A binder for CsgE, a component of the curli assembly and transport system of Pseudomonas, has to cover a chemically mixed surface. At this site, strands and a neighboring helix present aromatic and aliphatic side chains among arginines, glutamines and exposed backbone groups. The problem is to shield the greasy parts from water while leaving the polar ones a partner or access to solvent.

Target sequence: MIGQTMTMAGRAFYDSFASAWRDKDEDGTFTVAISERPTARLGSQVFVDYGNRRLFSMFLPPNRTLIPAIGADAAAQVYQAILDYQLAQFFGDPDLGRDEL

Starting minibinder, 88 residues: SSLKEKLKDFLRELFGNARGNFTIQPDYTAQFLASIIEAKRESMSLEELAEYVAEYVIFWLESFGYEVDEEKREEIIRRIARIIEEDQ

Predicted complex (target, then binder):
Amino acid sequence: MIGQTMTMAGRAFYDSFASAWRDKDEDGTFTVAISERPTARLGSQVFVDYGNRRLFSMFLPPNRTLIPAIGADAAAQVYQAILDYQLAQFFGDPDLGRDEL
Amino acid sequence: SSLKEKLKDFLRELFGNARGNFTIQPDYTAQFLASIIEAKRESMSLEELAEYVAEYVIFWLESFGYEVDEEKREEIIRRIARIIEEDQ
Repeated sequence: MIGQTMTMAGRAFYDSFASAWRDKDEDGTFTVAISERPTARLGSQVFVDYGNRRLFSMFLPPNRTLIPAIGADAAAQVYQAILDYQLAQFFGDPDLGRDEL
Repeated sequence: SSLKEKLKDFLRELFGNARGNFTIQPDYTAQFLASIIEAKRESMSLEELAEYVAEYVIFWLESFGYEVDEEKREEIIRRIARIIEEDQ
């Protein structure tokens, strides 16, 4: 995992994501990058990228007590998205399955 | 019925459901926007609030590589204003 966070909220997201990520990707099969973009008026965005694919993006809430749950859920979503991508590549038919989003 | 659910449906529509092998889960963005609306609706006009919220939506779309021109920006503002207004 690679992290480029700049704020306390971004660090909280990274720490929670990383903790949950280690439980999902125990063998270190996949590398993801977490980055943060501060904005002039709206706060900070965080991103999770797998290679050239952006798999997660949101503005960090000012209430940092919510961030550990968000980070853990983001790790689960990103991990599943990578597995779905790998599976689609193996069968030659990228099927997102039942996720309507 | 809730403001969060209406915003979630709107974000999902804007992004589209068939985006490669990754499905966007806008729940946290929708929850975030709903909390902004709840905090500011008594201190901003409807037009001001819709514009403010639309800026977040546009940044979110652009973070995934979507381009938002002025016509789409105005549409996003109008849709958000309607969602806020109908939330009674």

All structures and outcomes here are computed, and none has been tested in the laboratory.

In the starting model, the binder's third helix lies against the target's strands and an adjoining loop, using Glu55, Tyr56, Phe59, Trp60, Ser63 and Phe64. Tyr28 and Phe32 contribute from its second helix, and Asn21, Phe22 and Gln25 from a loop. Mutations always refer to the binder. Each new design is compared with the working design, the best one so far.

## Design 1: I24M/Q25H

I24M/Q25H is predicted to weaken binding. Neither isoleucine nor methionine at loop position 24 keeps a steady hold on the target. His25 retains the contact that glutamine made with target Gln77 and adds a hydrogen bond to it. However, the binder shifts: its Thr23 takes the place of its Phe22 against target Leu55, and its Asn21 leaves target Leu96. The new hydrogen bond may not pay for this rearrangement, though neither mutation can be blamed individually.

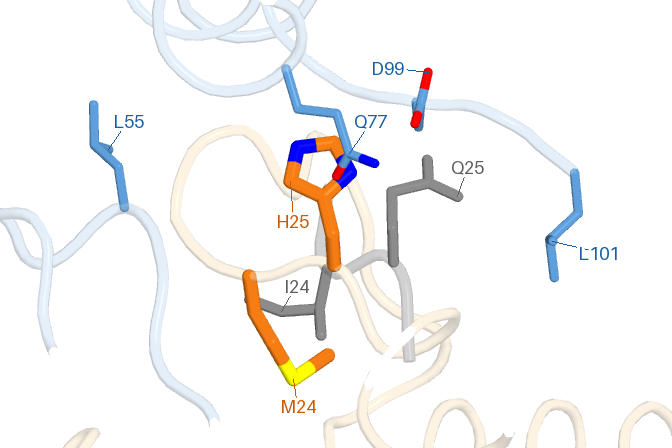
I24M/Q25H near target Leu55 and Gln77, with old side chains in gray, new ones in orange and target residues in blue. Dashes in these pictures mark polar contacts in a single prediction; the text follows the consensus of the predictions, so the two can differ.

## Design 2: F64L

With F64L, predicted affinity is much lower. The original Phe64, in the third helix, rests against target Arg54, Phe56 and Ser57, whereas the leucine variant cannot be placed reliably on the target. Leucine is still hydrophobic, but it is smaller and lacks a flat face. This patch of strand probably calls for the breadth of an aromatic ring.

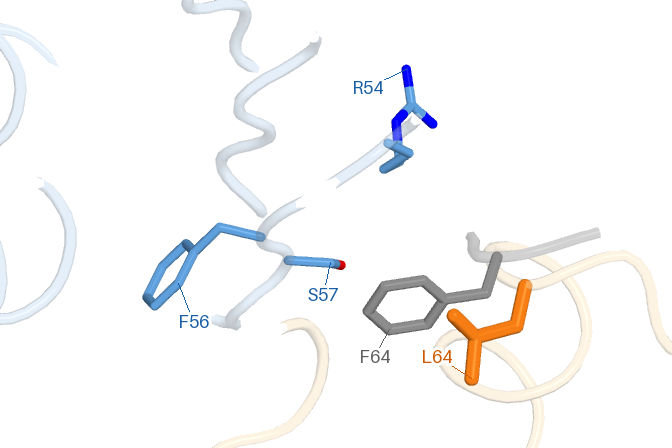
F64L beside target Arg54, Phe56 and Ser57.

## Design 3: T23H

T23H leaves predicted binding about where it was. Thr23, in the binder's loop, has no lasting target contact. Histidine reaches the target's helix, touching Ala81 and hydrogen bonding to Asp84, while binder Asn21 loses target Leu96. An exposed hydrogen bond often yields little because it replaces bonds to water, which may be the case here. The mutation is not kept.

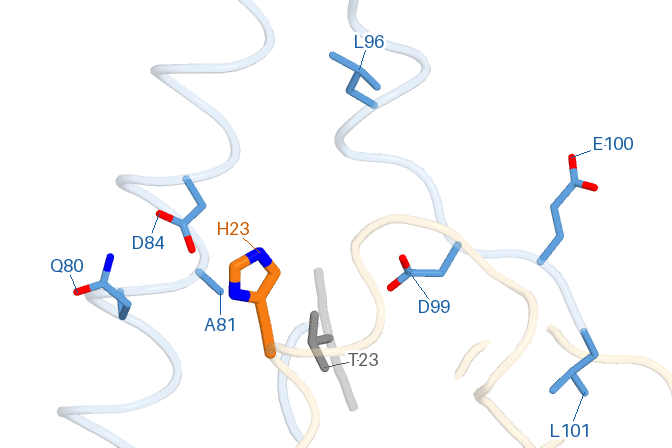
T23H with target residues including Gln80, Ala81 and Asp84.

## Design 4: Q25F

Q25F makes no appreciable difference in the prediction. The loop glutamine lay against target Gln77; the phenylalanine instead meets target Phe56, and the binder settles in a shifted position. Pairing aromatic rings can be favorable, but here it seems only to trade one contact for another. The working design keeps Gln25.

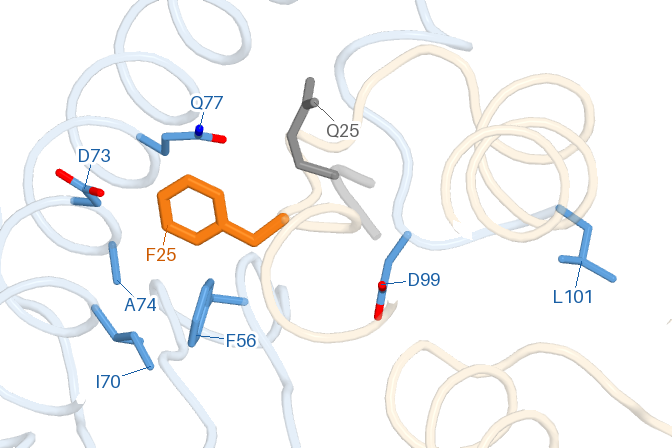
Q25F with target residues including Phe56 and Gln77.

## Design 5: Y56M

Y56M is predicted to destabilize the complex severely. Tyr56 extends from the third helix to cover target Leu42 and Phe59, and with methionine there the binding arrangement becomes uncertain. A rigid ring can span a leucine and a phenylalanine in a way that a narrow, flexible chain may not, so shape appears to matter in addition to hydrophobicity.

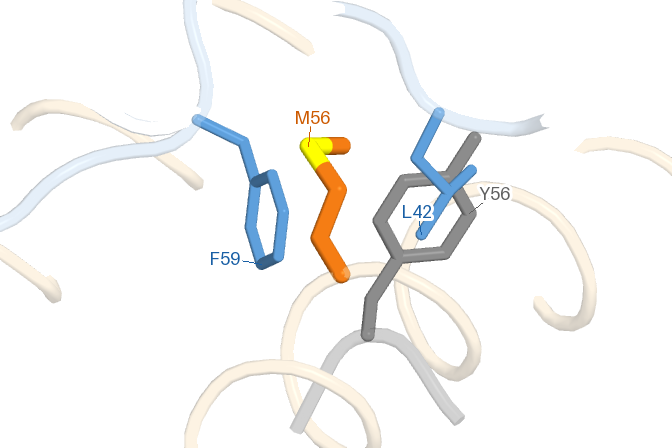
Y56M beside target Leu42 and Phe59.

## Design 6: R19H/S63A

R19H/S63A comes out far behind in the prediction, with no dependable placement on the target. Binder Arg19, in the loop, only grazed target Leu96. Binder Ser63, in the third helix, was much more involved, touching target Phe47 and hydrogen bonding to Ser57 and, through a backbone interaction, to Arg54. Alanine has no hydroxyl to offer this polar network. That is a plausible cause, but the simultaneous loss of Arg19 could matter too.

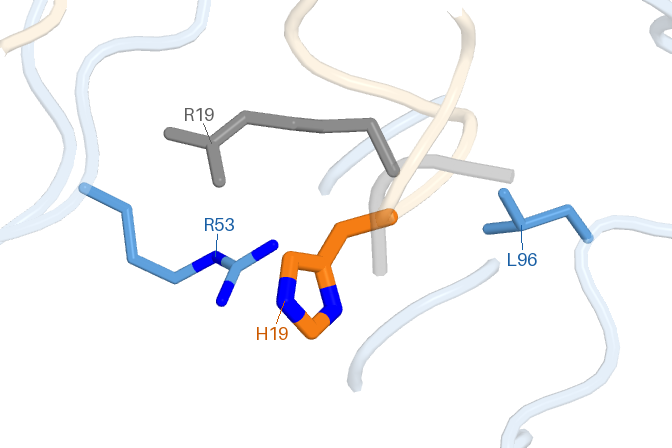
R19H, with the variant overlaid on the earlier design's pose, near target Arg53 and Leu96.

## Design 7: E55K

E55K is expected to hurt binding badly. Glu55, in the third helix, forms a salt bridge with target Arg41 and leans against target Leu42. The lysine variant gives no trustworthy model of the complex. Reversing the charge would remove the salt bridge and bring a positive group toward the arginine, the likeliest explanation for the loss.

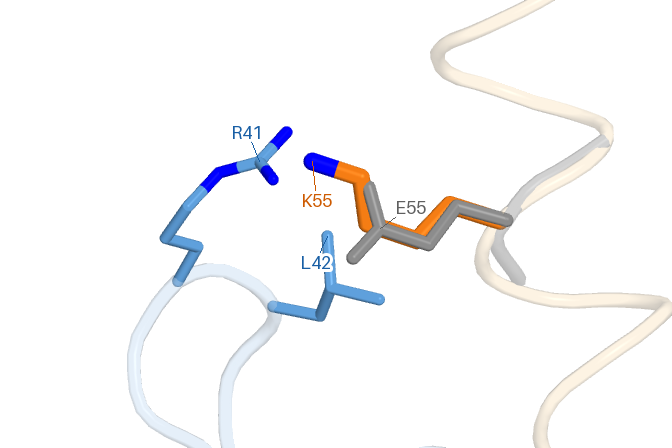
E55K, overlaid on the earlier design's pose, beside target Arg41 and Leu42.

## Design 8: F22Y/F64Q

Predicted affinity is far lower for F22Y/F64Q, and the binder's position is again unresolved. Binder Phe22 had nestled against target Leu55 and Ala81, where tyrosine would add a hydroxyl to nonpolar surroundings. Gln64 replaces the ring lying over target Arg54, Phe56 and Ser57 with a flexible amide. Since F64L was already very costly, the loss of that ring could be enough, and this design says little about Tyr22 itself.

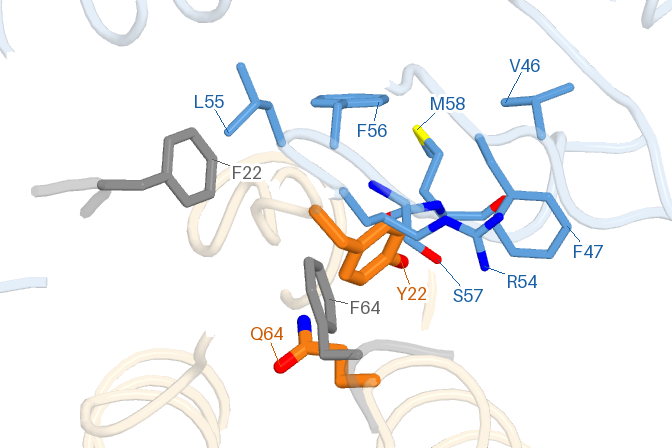
F22Y/F64Q, overlaid on the earlier design's pose, with target residues including Arg54, Leu55, Phe56 and Ser57.

## Design 9: Y28M

Y28M is predicted to strengthen binding. Tyr28, in the second helix, touched target Met58, Ile70 and Asp73, where strand meets helix. Methionine keeps these neighbors and also reaches target Phe56 and Ala74, although binder Asn21 loses target Leu96. A flexible, nonpolar chain probably follows this mostly hydrophobic recess better than a rigid ring does. The same substitution fared very poorly at position 56, a reminder that its value depends on local shape. The Y28M variant becomes the working design.

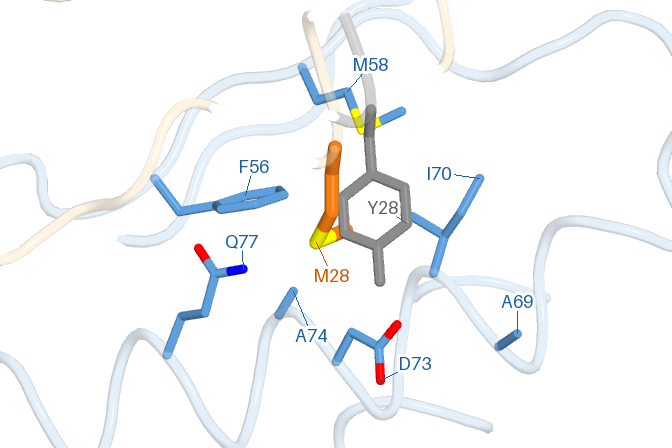
Y28M among target residues including Phe56, Met58, Ile70, Asp73 and Ala74.

## Design 10: R19P/I24G

R19P/I24G comes out behind the new working design in the prediction. In that design, binder Arg19 brushes target Arg98 and Asp99, and binder Ile24 now rests on target Leu55. Neither replacement holds a steady contact. The binder shifts, bringing its Gln25 against target Phe56. Proline restricts the backbone and glycine loosens it, so a change in loop shape may add to the loss of the isoleucine's hydrophobic contact.

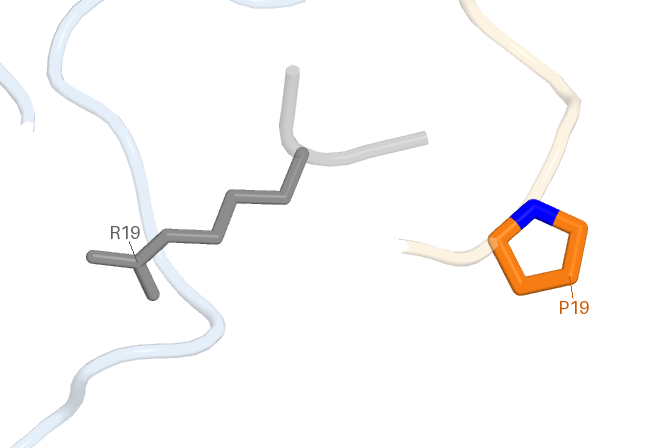
R19P, with the old binder overlaid on the new pose and no target residue near enough to be drawn.

## Design 11: R19P

R19P alone is predicted to weaken binding sharply. Proline gives up only the arginine's faint contacts with target Arg98 and Asp99, but other positions respond. Binder Ile24 loses target Leu55 and binder Met28 loses target Ala74, while binder Tyr52 gains target Leu42 and binder Ser63 gains a hydrogen bond to target Gln45. Arg19 may help maintain the loop's conformation. The contacts do not explain why the penalty is larger here than with I24G alongside.

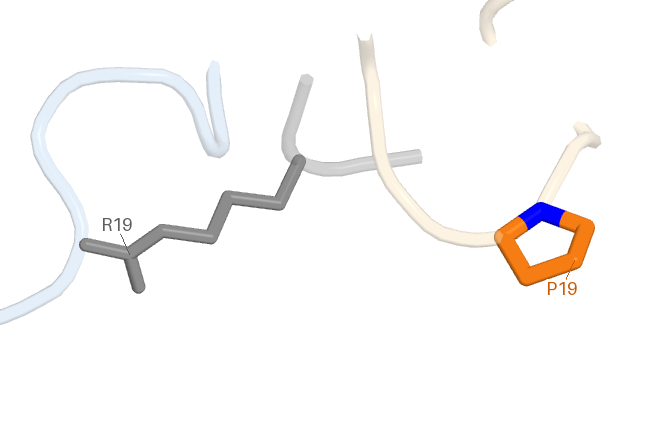
R19P, shown with the old binder placed on the new pose, too far from the target for any of its residues to appear.

## Design 12: Y56K

Y56K falls far behind in the prediction. The tyrosine's cover over target Leu42 and Phe59 is removed, and no convincing bound arrangement emerges. Like methionine, lysine lacks a ring, and it also brings a positive charge to a nonpolar patch next to target Arg41. Both results suggest that flexible chains suit this position poorly.

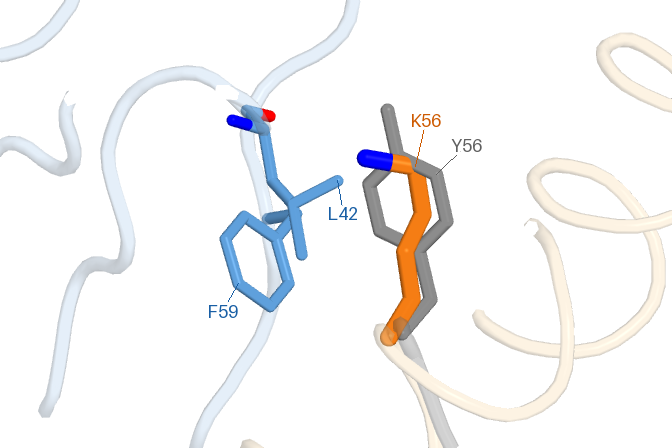
Y56K, overlaid on the earlier design's pose, next to target Leu42 and Phe59.

## Design 13: Q25N/F59A

Q25N/F59A is predicted to stabilize the complex. In the binder's loop, Gln25 only skimmed target Gln77, and the shorter Asn25 sits more firmly against it. In the third helix, the binder's Phe59 touched target Arg37, Thr39, Leu42 and Phe59. Alanine retains the contact with target Phe59 and makes a backbone hydrogen bond to target Gln45, a bond also seen in the starting model. Binder Glu55 now lies against target Arg41 in addition to pairing with its charge.

Removing a bulky ring may let the helix seat more comfortably, or the asparagine may supply the benefit. The two mutations are not tested separately, and both enter the working design.

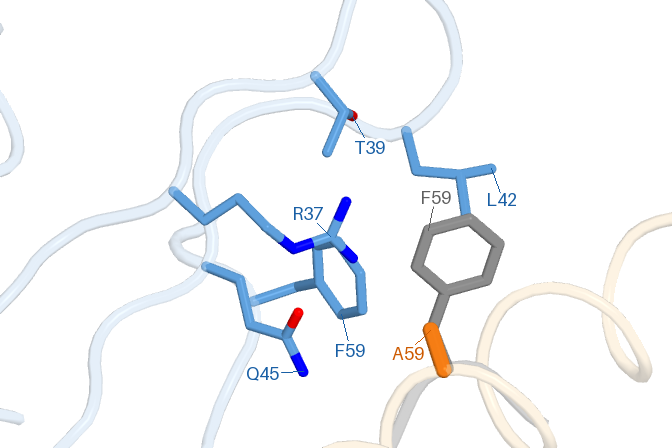
F59A with target Arg37, Thr39, Leu42, Gln45 and Phe59.

## Design 14: Y56H/V68P

Predicted affinity is essentially unchanged by Y56H/V68P. His56 preserves the contacts with target Leu42 and Phe59, though it lacks the hydrogen bond that Tyr56 makes to the Leu42 backbone in the working design. Binder Tyr52 also comes against target Leu42, perhaps compensating. Loop position 68 has no steady target contact as either valine or proline. Set beside the methionine and lysine results, this suggests that a flat ring is the main requirement at position 56. Neither mutation is carried forward.

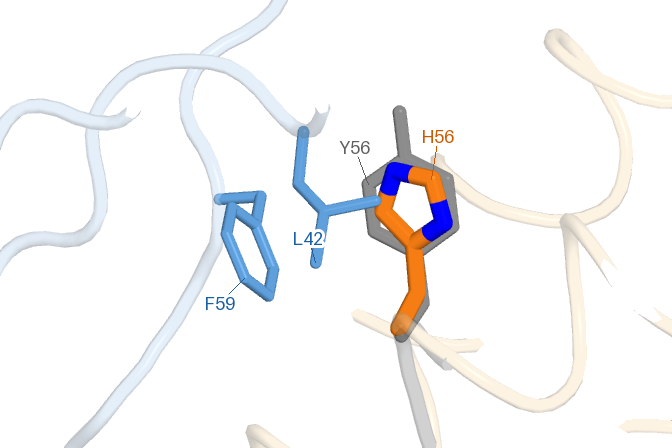
Y56H beside target Leu42 and Phe59.

## Design 15: E55L/F64L

E55L/F64L is expected to hurt binding substantially. Leu55 in the binder still touches target Leu42 but cannot form the salt bridge with target Arg41. Leu64 has no steady contact where phenylalanine met target Arg54, Phe56 and Ser57. The binder shifts, and although its Ser63 gains a hydrogen bond to target Gln45, its Phe22 comes away from target Arg53, Leu55 and Tyr85. The outcome agrees with the earlier single mutations at both positions, but the loss cannot be divided between them.

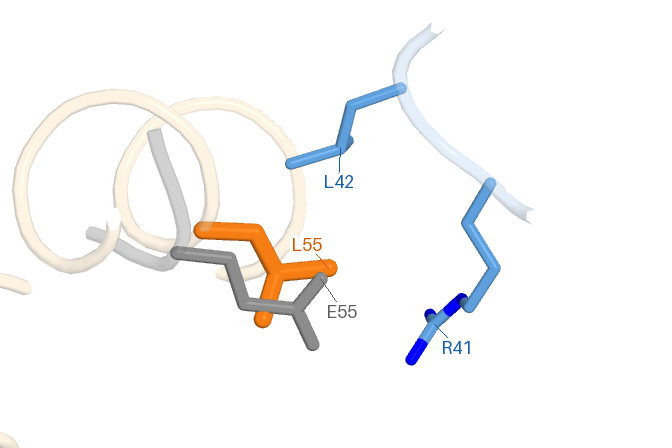
E55L beside target Arg41 and Leu42.

## Design 16: N21S/T29N

N21S/T29N is predicted to destabilize the complex markedly. In the binder's loop, Ser21 hydrogen bonds to target Arg53, which asparagine only brushed. In the second helix, Asn29 bonds to the backbone of target Ser57, where threonine had light contact with Ser57 and Met58. Meanwhile, binder Trp60 loses its own hydrogen bond to that backbone and gains contact with target Phe59. Binder Ile24 leaves target Leu55, and binder Glu55 no longer lies as closely against target Arg41. Asn29 may be competing with Trp60 for a partner, although its effect cannot be separated from that of Ser21. Both mutations are dropped.

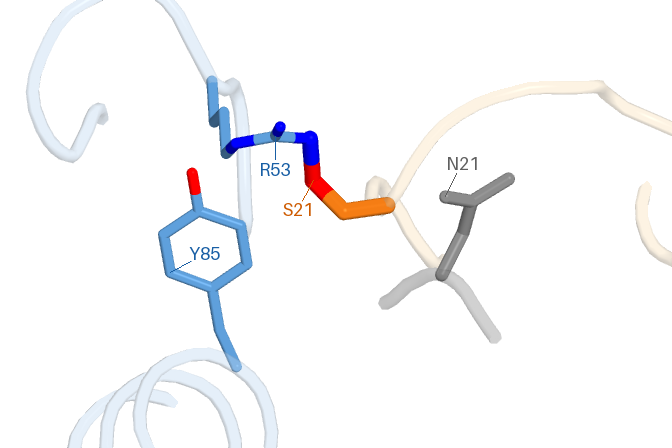
N21S near target Arg53 and Tyr85.

## The resulting binder

The best design overall is design 13, carrying Q25N/Y28M/F59A. It comes out far ahead of the starting binder in the prediction, and its interface is modelled with confidence.

Final sequence: SSLKEKLKDFLRELFGNARGNFTINPDMTAQFLASIIEAKRESMSLEELAEYVAEYVIAWLESFGYEVDEEKREEIIRRIARIIEEDQ

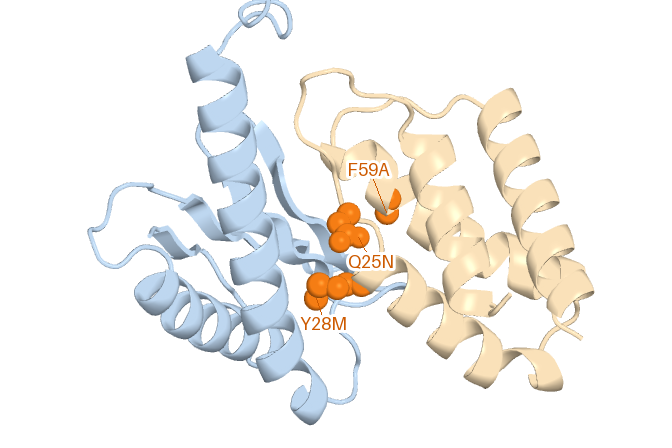
The final complex, with the target in pale blue, the binder in pale orange and the side chains that differ from the start as orange spheres.

## What this target wants from a binder

Along the binder's third helix, the predictions favor phenylalanine at 64 against target Arg54, Phe56 and Ser57, and a ring at 56 over target Leu42 and Phe59, with tyrosine and histidine appearing comparable. They favor glutamate at 55 to pair with target Arg41. Trp60 and Ser63 supply hydrogen bonds around target Ser57 and look worth preserving, though neither is mutated alone. Position 59 can be as small as alanine, at least together with Asn25 against target Gln77.

In the second helix, the predictions prefer flexible, nonpolar methionine to tyrosine at 28, between the target's strand and helix. Binder Phe32 covers target Met58, Phe59 and Pro61. In the loop, binder Phe22 sits among target Tyr50, Arg53, Leu55, Ala81 and Tyr85, with binder Ile24 also against Leu55. These hydrophobic contacts are part of the best model, but their individual contributions are untested.

The predictions argue against non-aromatic replacements at 56 or 64, a positive charge at 55 and proline at 19. They also give little reason to add hydrogen bonds around the interface when existing contacts are displaced in the process.